Researcher: The target is the epsilon subunit of F0F1 ATP synthase from Methylothermaceae, possibly just one domain of it.

Its sequence is: MNGKMVLHLQDATHTEQIDNVAAFWGRDGTGSFSLWPGHVRMMTSLEFGLARFRTGQDWEYLALPGALLYLIDNQIYLSTRRFIRDRNLDQISAVLETQLAKEEQQLRQIKQSLHKMEEEMFKRLWELGRKYRV

The starting binder is an antibody Fv: VH: EVQLVESGGGLVKPGGSLKLSCAASGFTFSVFYMSWVRQTPEKRLEWVAMIDQLGRSTYYPDSVKGRFTISRDNAKNTLYLQMSSLRSEDTAMYYCARNGFGDDFDYWGQGTLVTVSA VL: DIQMTQSPASQSASLGESVTITCLASQTVNHELAWYQQKPGKSPQLLIYAADILADGVPSRFSGSGSGTKFSFKISSLQAEDFVSYYCQQSRGNVTTFGGGTKLEIK

This is the structural model for those sequences.
């Protein structure tokens, strides 16, 4: 077990390649897990939250709204809507909290707008049905 | 600095109920999983509940499932444990703990004592 | 659930000696094992995570090793403050369990 891993990060607008990754920590539906050089091929879905990886003796953190993770031959491929990378846990935690709260609020507003449009559409259809009913 | 302060422990009769609280500060509470861990009079440690960042998923060992409910209020930075149908074997020091990346517990509170006695 | 068997339950040693504590898991926990120190009247404190990584601020005389089902925790050159209790914890998956603990006593 002598190699290093390579972490390939991809979101909608950016890609990064991080060489010499010694270990990676993530969480999926089965719980917390770690990846080390020589790990067998796998695919999983990371949940919303923080992940971390180690290059040499240094830790770096990822803030993810979820991600698809694929590992083959020490290559970790991580696809997500957005990722944020930082060496400071406190800073990235604050960013994650703020950014996810903002995204959740935007999605809620969209759902509320769609619901109102649907209600108005049903009202119009019901009124048309009344008008043409004999 | 990270601080976790438990409260709400006390003496309760078998079959009774009790709600524990844990006030968190010094970190971004809403992005961490949190747990309750208890220590029996025999000094054995037992994890009793875990909750995700937003309170959507909760996890329990069989020994307390159906009797204990973990919850959180991220606006108040507070973790809770609602205990019901208490038994004498639930007597323990109850600790609030923050889950690290591997679900190790990197910070612990001072604990609050729960005694279940007839 | 994964059972953790920690041994010994207690051990005597002298200042400057080394001791080793063992945890056995009933099934593989990969690298997801932590070690804690607990001083009398205090809550546990994380010493080691991921089987062999020292938590920040932990002295280098503490070390861990192992993977899968067998794990060891070693204290080299025992100091007076080290004669307290120690616990292992497995955290594979969404259910976690602790070893029974080891009380380290000065001869």
């Amino acid at each position: 077990m002598n190699g290093k891993m390579v972490l390939h990060l991809q979101d909608a607008t950016h890609t990064e390649q991080i060489d010499n990754v010694a270990a990676f920590w993530g969480r999926d539906g089965t719980g917390s897990f770690s990846l080390w050089p020589g790990h067998v091929r796998m695919m999983t879905s990371l949940e919303f939250g923080l992940a971390r990886f180690r290059t040499g003796q240094d830790w770096e953190y990822l803030a993810l709204p979820g991600a698809l993770l694929y590992l083959i031959d020490n290559q970790i491929y991580l696809s997500t809507r957005r990722f944020i990378r930082d060496r400071n846990l406190d800073q990235i935690s604050a960013v994650l909290e703020t950014q996810l709260a903002k995204e959740e609020q935007q999605l809620r507003q969209i759902k509320q707008s769609l619901h109102k449009m649907e209600e108005e559409m049903f009202k119009r259809l019901w009124e048309l049905g009344r008008k043409y009913r004999v | 600095e990270v601080q976790l302060v438990e409260s709400g422990g006390g003496l309760v009769k078998p079959g009774g109920s009790l709600k524990l609280s844990c006030a968190a500060s010094g970190f971004t509470f809403s992005v961490f999983y949190m747990s309750w861990v208890r220590q029996t009079p025999e000094k054995r440690l037992e994890w009793v509940a875990m909750i995700d960042q937003l309170g959507r998923s909760t996890y329990y060992p069989d020994s307390v499932k159906g009797r204990f409910t973990i919850s959180r209020d991220n606006a108040k930075n507070t973790l809770y444990l609602q205990m019901s149908s208490l038994r004498s074997e639930d007597t323990a020091m109850y600790y609030c703990a923050r889950n690290g990346f591997g679900d190790d517990f990197d910070y612990w509170g001072q604990g609050t004592l729960v005694t279940v006695s007839a | 659930d994964i059972q953790m068997t920690q041994s010994p339950a207690s051990q005597s040693a002298s200042l400057g000696e080394s001791v080793t504590i063992t945890c056995l898991a009933s099934q593989t926990v990969n690298h997801e094992l932590a070690w804690y120190q607990q001083k009398p009247g205090k809550s546990p404190q994380l010493l080691i995570y991921a089987a062999d990584i020292l938590a920040d601020g932990v002295p280098s005389r503490f070390s861990g090793s192992g993977s899968g089902t067998k794990f060891s925790f070693k204290i080299s050159s025992l100091q007076a403050e080290d004669f307290v209790s120690y616990y292992c914890q497995q955290s594979r998956g969404n259910v976690t369990t602790f070893g029974g603990g080891t009380k380290l006593e000065i001869k």

Where does it sit?

Modeller: On a site of strands, loops and a helical stretch, mixing aromatic target residues such as W25, W36 and Y61 with charged ones such as R27, R52 and E97. All structures and binding changes here come from computation on predicted interfaces, not from measurement. Antibody residues are marked heavy or light and numbered sequentially along each chain.

Researcher: Does heavy Y33N/light G93W leave binding intact?

Modeller: No, it is predicted to impair binding. In CDR-H1, heavy Y33 rests against target R27 and hydrogen-bonds to E47, whereas the shorter asparagine only grazes R27. The tryptophan in CDR-L3 settles against target T30. Losing the tyrosine may be the cost, but the swaps are not separated. The starting design remains our reference, the best so far.

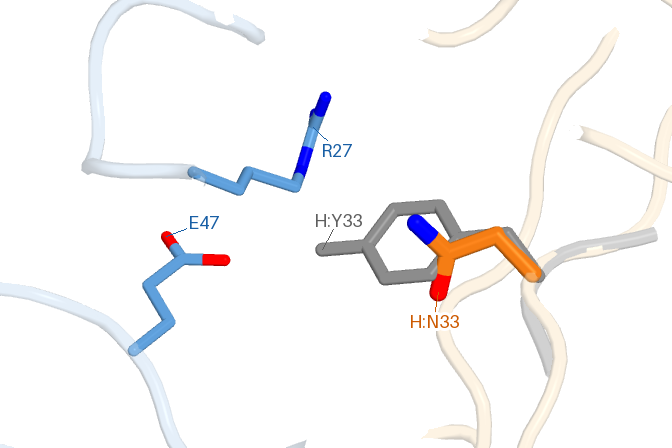
Heavy Y33N beside target R27 and E47, with the old side chain gray, the new one orange and target residues blue. These views use one predicted model apiece and draw its polar contacts as dashes; the text goes by what most predictions agree on, which may be fewer bonds.

Researcher: For heavy F101Y, in which direction does binding move, if at all?

Modeller: Sharply downward, in the prediction. Heavy F101, in CDR-H3, nestles among target L50, A51, R52, Y61 and L89, while its backbone hydrogen-bonds to target S32. Tyrosine loses A51, L89 and that bond. I infer that this largely nonpolar pocket accommodates the extra hydroxyl poorly.

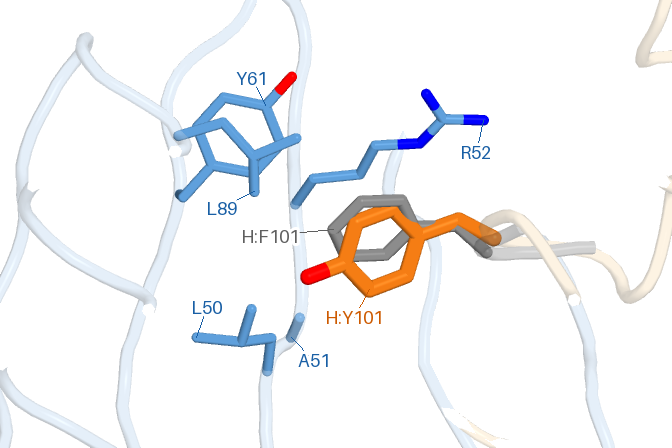
Heavy F101Y among target L50, A51, R52, Y61 and L89.

Researcher: Tell me what heavy G100R does to affinity.

Modeller: It lowers predicted affinity. This CDR-H3 glycine only brushes target R27, while arginine puts a positive charge near target R52. New hydrogen bonds form elsewhere, but the salt bridge from heavy D103 to target R27 disappears. Charge repulsion and a disturbed loop plausibly outweigh the gains.

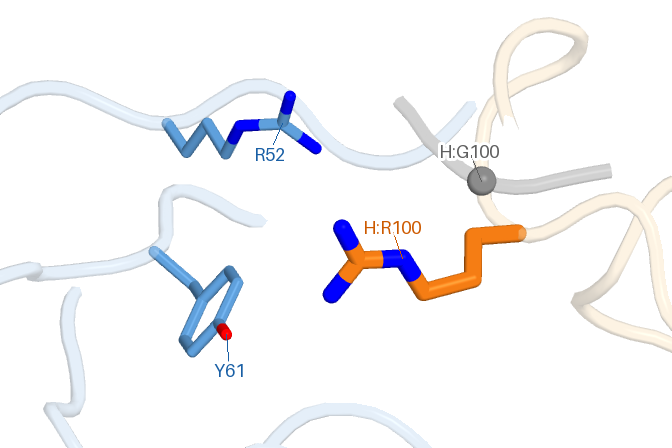
Heavy G100R with target R52 and Y61.

Researcher: If I drop heavy F32M/G100H from the panel, do I miss a better binder?

Modeller: No, computed binding declines. In CDR-H1, heavy position 32 trades faint contact with target L89 and S93 for faint contact with L50, and the histidine just reaches target R52. Heavy F101 loses its hold on target S32 and L89. Replacing the glycine may unsettle its neighbour, though either swap could contribute.

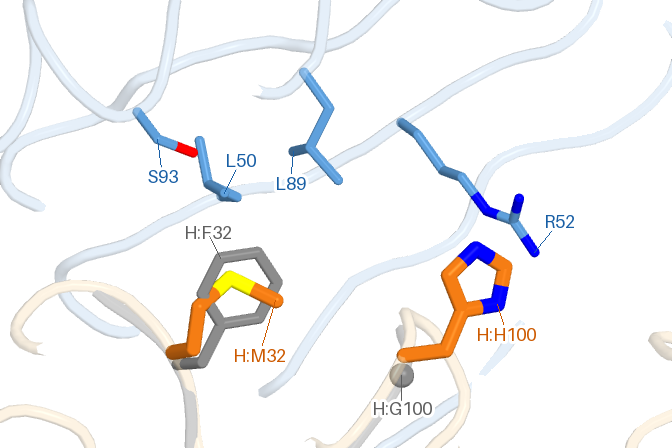
Heavy F32M/G100H with target L50, R52, L89 and S93.

Researcher: A basic question: what does heavy T28N do to affinity?

Modeller: It reduces it, by the model's estimate. This CDR-H1 threonine lies against S93 and E97 on the target helix. Asparagine keeps S93 and hydrogen-bonds to the backbone of target D90, but gives up E97, and light I53 parts from target W59. A new hydrogen bond must compete with water, so it may not repay the lost packing.

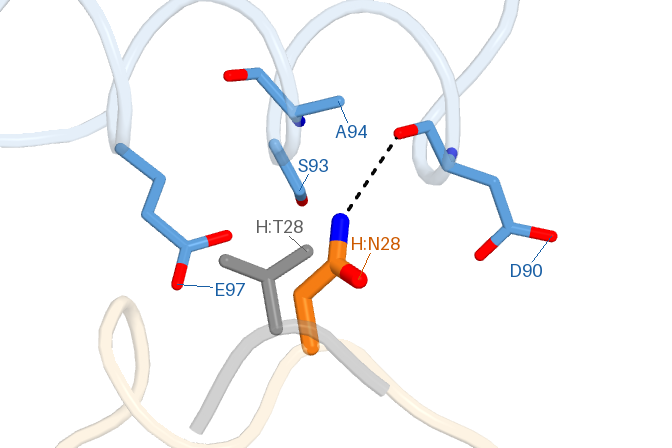
Heavy T28N with target D90, S93, A94 and E97.

Researcher: Is binding preserved with heavy V31I?

Modeller: No, it is expected to weaken. Isoleucine keeps this CDR-H1 valine's contacts with target S93, L96 and E97 and adds L50. The contacts do not explain the decline, and touching more of the target evidently guarantees nothing.

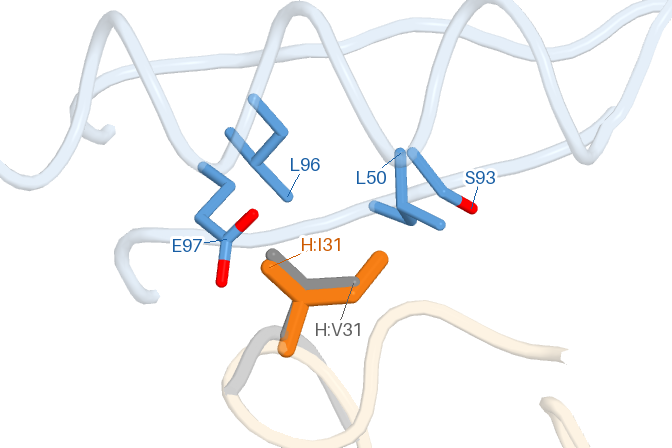
Heavy V31I with target L50, S93, L96 and E97.

Researcher: Which way does binding go with heavy G102N/light H31L?

Modeller: Downward: modelled binding deteriorates. Heavy G102, in CDR-H3, skims target W25 and S32, while asparagine leans on W25 and hydrogen-bonds to target R52. In CDR-L1, leucine meets target W36 as the histidine does. Elsewhere, light N30 gains target W36 and light Y49 loses target W59. These contacts give no clear cause, though the heavy loop may need glycine's small size or backbone freedom.

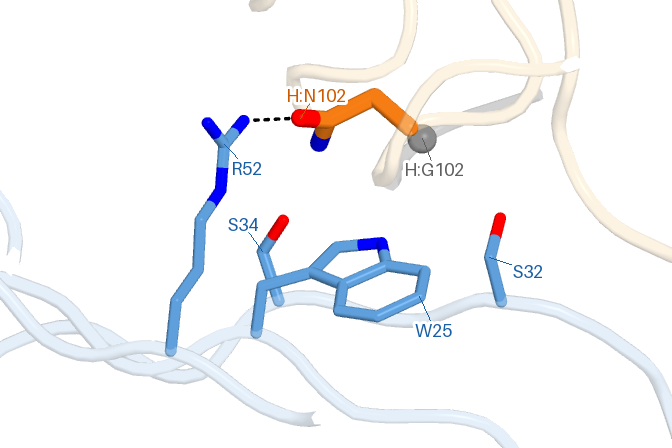
Heavy G102N with target W25, S32, S34 and R52.

Researcher: What does heavy G102R do to affinity?

Modeller: It lowers predicted affinity greatly. The antibody has no reliable placement, so there are no new contacts to read. Glycine's position beside target W25 and S32 suggests little room for a long side chain, and nearby target R52 could repel the charge.

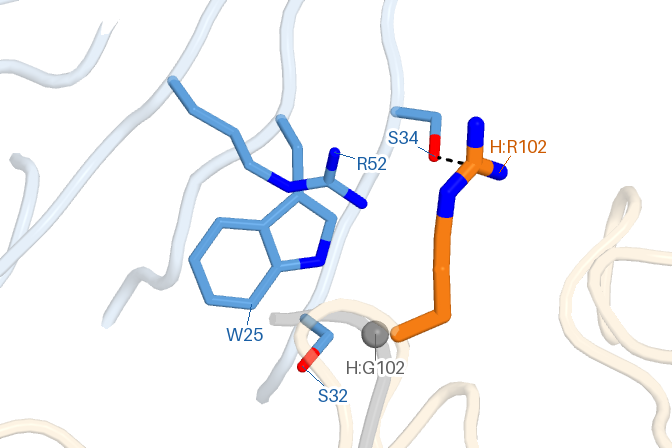
Heavy G102R with target W25, S32, S34 and R52.

Researcher: Would skipping heavy L54F/light N94Q mean missing a better binder?

Modeller: No, it is predicted to bind about the same. Heavy L54, in CDR-H2, has no consistent partner, and phenylalanine reaches target F48. In CDR-L3, glutamine exchanges the asparagine's hydrogen bond to the target G29 backbone for contact with T30. Gains and losses may cancel, or both may matter little. Neither swap is carried forward.

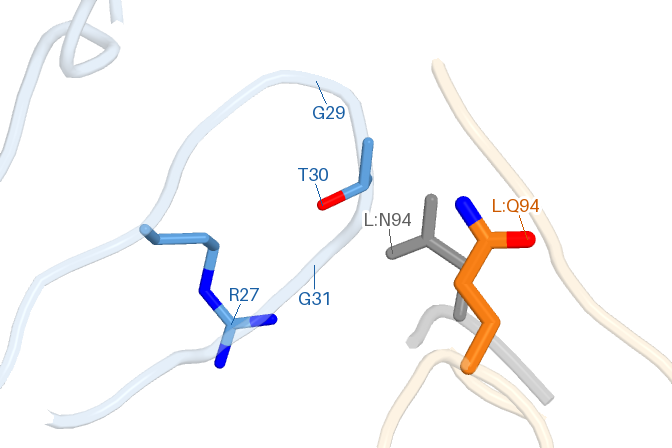
Light N94Q with target R27, G29, T30 and G31.

Researcher: Put simply, what does heavy Q53N/F101L do to affinity?

Modeller: It reduces computed affinity. Heavy Q53, in CDR-H2, hydrogen-bonds to the backbone of target F48, and asparagine, a carbon shorter, loses that bond. Leucine retains the phenylalanine's links to target S32, L50, R52 and Y61 but misses A51 and L89. Both replacements seem to fall short of their partners, and neither can be blamed alone.

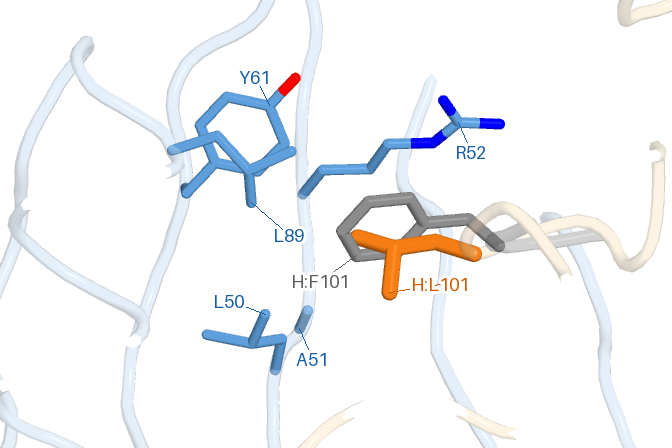
Heavy F101L among target L50, A51, R52, Y61 and L89.

Researcher: Does heavy S30L/L54S leave binding intact?

Modeller: No, it impairs modelled binding. Heavy S30, in CDR-H1, hydrogen-bonds to target E97, whereas leucine offers that carboxylate only a nonpolar surface. Heavy V31 also loses E97, and light N94 loses target G29. Heavy position 54 has no stable contact before or after, which points toward S30L without proving it responsible.

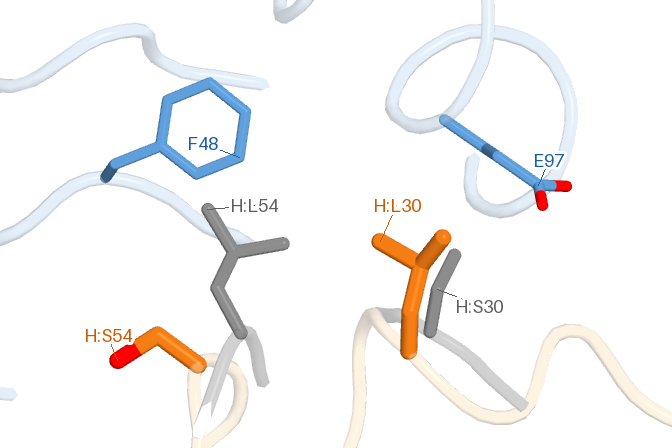
Heavy S30L/L54S with target F48 and E97.

Researcher: For light Y49D/I53V, what is the direction of any change?

Modeller: Upward: predicted binding improves, and this design becomes the reference. Light Y49, a framework residue, lies against target W59, while aspartate instead forms a salt bridge with target R52. In CDR-L2, valine keeps the isoleucine's contact with target W59 but loses W25, and light N94 loses its bond to target G29. Pairing the arginine with an opposite charge is a plausible source of the gain, but the credit belongs to the swaps together.

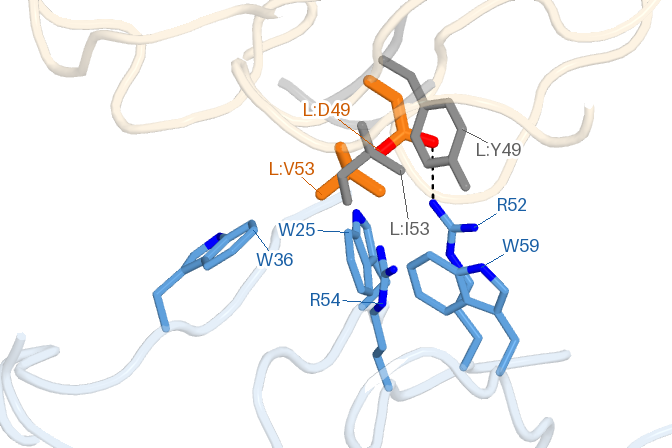
Light Y49D/I53V with target W25, W36, R52, R54 and W59.

Researcher: On that reference, tell me what heavy F101M does to affinity.

Modeller: It lowers expected affinity. The phenylalanine here also touches target W25. Methionine keeps target S32, L50, A51, R52 and Y61 but loses W25 and L89. Gains elsewhere, including a salt bridge from light D52 to target R54, do not compensate. A flexible chain probably fills this pocket less well than a flat, rigid ring.

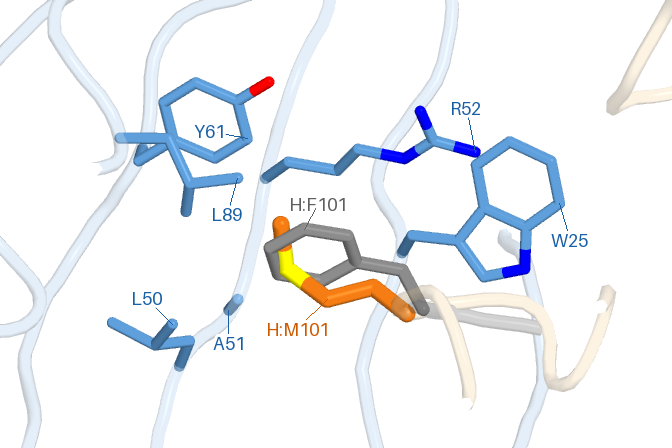
Heavy F101M among target W25, L50, A51, R52, Y61 and L89.

Researcher: If I drop light D52V, do I miss a better binder?

Modeller: Yes, keep it, as it is predicted to bind better. This CDR-L2 aspartate hardly reaches target W36, whereas valine sits against it, with no other contact changes. A nonpolar side chain likely suits the tryptophan ring better than a carboxylate, which is costly to strip of water. The swap joins light Y49D/I53V in the reference.

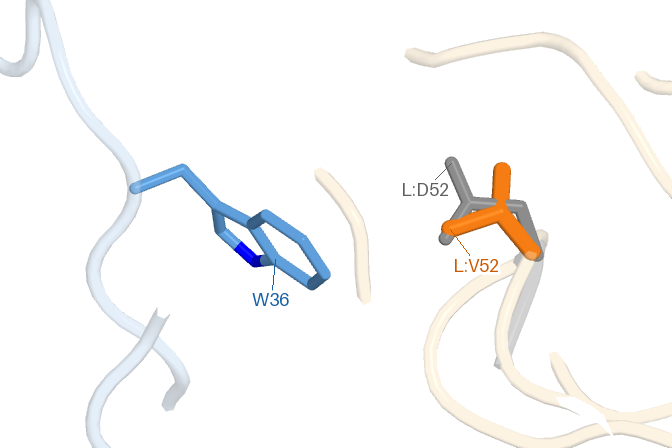
Light D52V beside target W36.

Researcher: In plain terms, what does heavy L54P/G102F do to affinity?

Modeller: It reduces predicted affinity severely, and no trustworthy arrangement of the complex emerges. In the reference, heavy L54 only grazes target E104, and heavy G102 lies close by target W25 and S32. Crowding by phenylalanine would fit the other designs that replace this glycine, although proline could also distort CDR-H2.

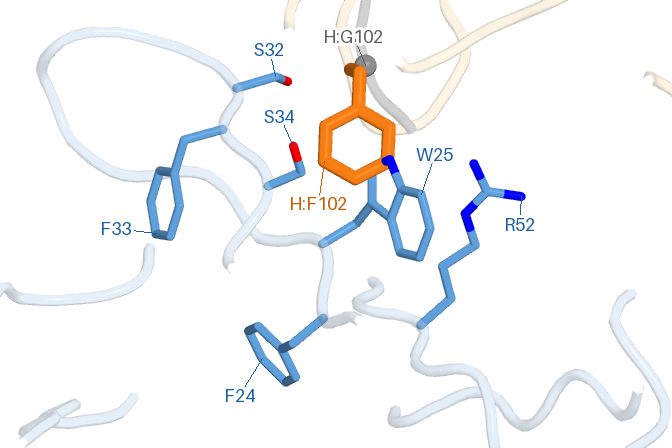
Heavy G102F laid onto the reference pose, with target F24, W25, S32, F33, S34 and R52.

Researcher: Does binding hold up with heavy L54V/F101D?

Modeller: No, it is predicted to be far weaker. This design also lacks a dependable placement, so I can only reason from the old contacts. Aspartate would remove the ring and put a charge beside target W25, L50 and L89, which nearby R52 may not offset. The valine replaces a residue at the margin of the interface, but its share is unknown.

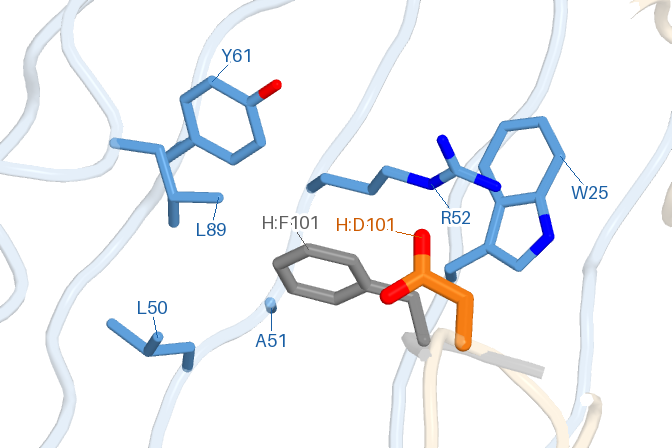
Heavy F101D laid onto the reference pose, with target W25, L50, A51, R52, Y61 and L89.

Researcher: Which design is best overall?

Modeller: The one carrying light Y49D/D52V/I53V, with the heavy chain unchanged. Its predicted binding is far better than the start's, and its interface is modelled with confidence. In this complex, light V53 touches target W25, W36 and W59, and light N94 again bonds to the target G29 backbone.

Its sequence is: VH: EVQLVESGGGLVKPGGSLKLSCAASGFTFSVFYMSWVRQTPEKRLEWVAMIDQLGRSTYYPDSVKGRFTISRDNAKNTLYLQMSSLRSEDTAMYYCARNGFGDDFDYWGQGTLVTVSA VL: DIQMTQSPASQSASLGESVTITCLASQTVNHELAWYQQKPGKSPQLLIDAAVVLADGVPSRFSGSGSGTKFSFKISSLQAEDFVSYYCQQSRGNVTTFGGGTKLEIK

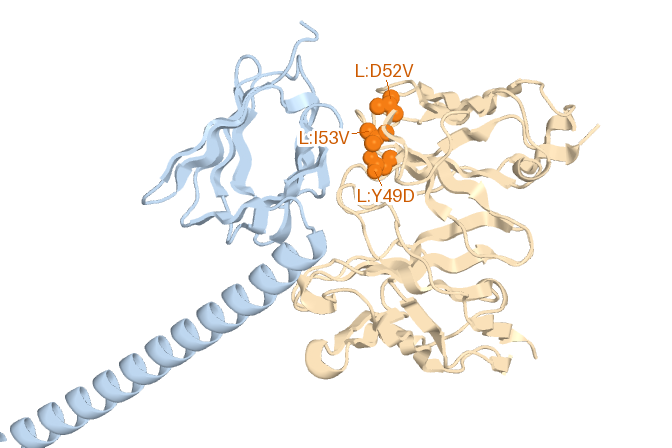
The whole final complex, with the target pale blue, the binder pale orange and the side chains of light Y49D/D52V/I53V as orange spheres.

Researcher: So what does this target want from a binder?

Modeller: The predictions favor phenylalanine at heavy 101, filling the pocket of target W25, L50, A51, R52, Y61 and L89, with glycine on either side. They favor keeping the polar partners around it: heavy D103 for target R27, heavy Y33 for target E47, heavy Q53 for the target F48 backbone and heavy S30 for target E97. Compact heavy T28 and V31 suit the helix. On the light chain, they favor an acid at 49 facing target R52, together with small nonpolar side chains at 52 and 53 against the target's tryptophans. Several of these preferences rest on paired swaps or on contacts alone.

They disfavor a polar or non-aromatic replacement at heavy 101, added bulk at heavy 100 or 102, and positive charge near target R52.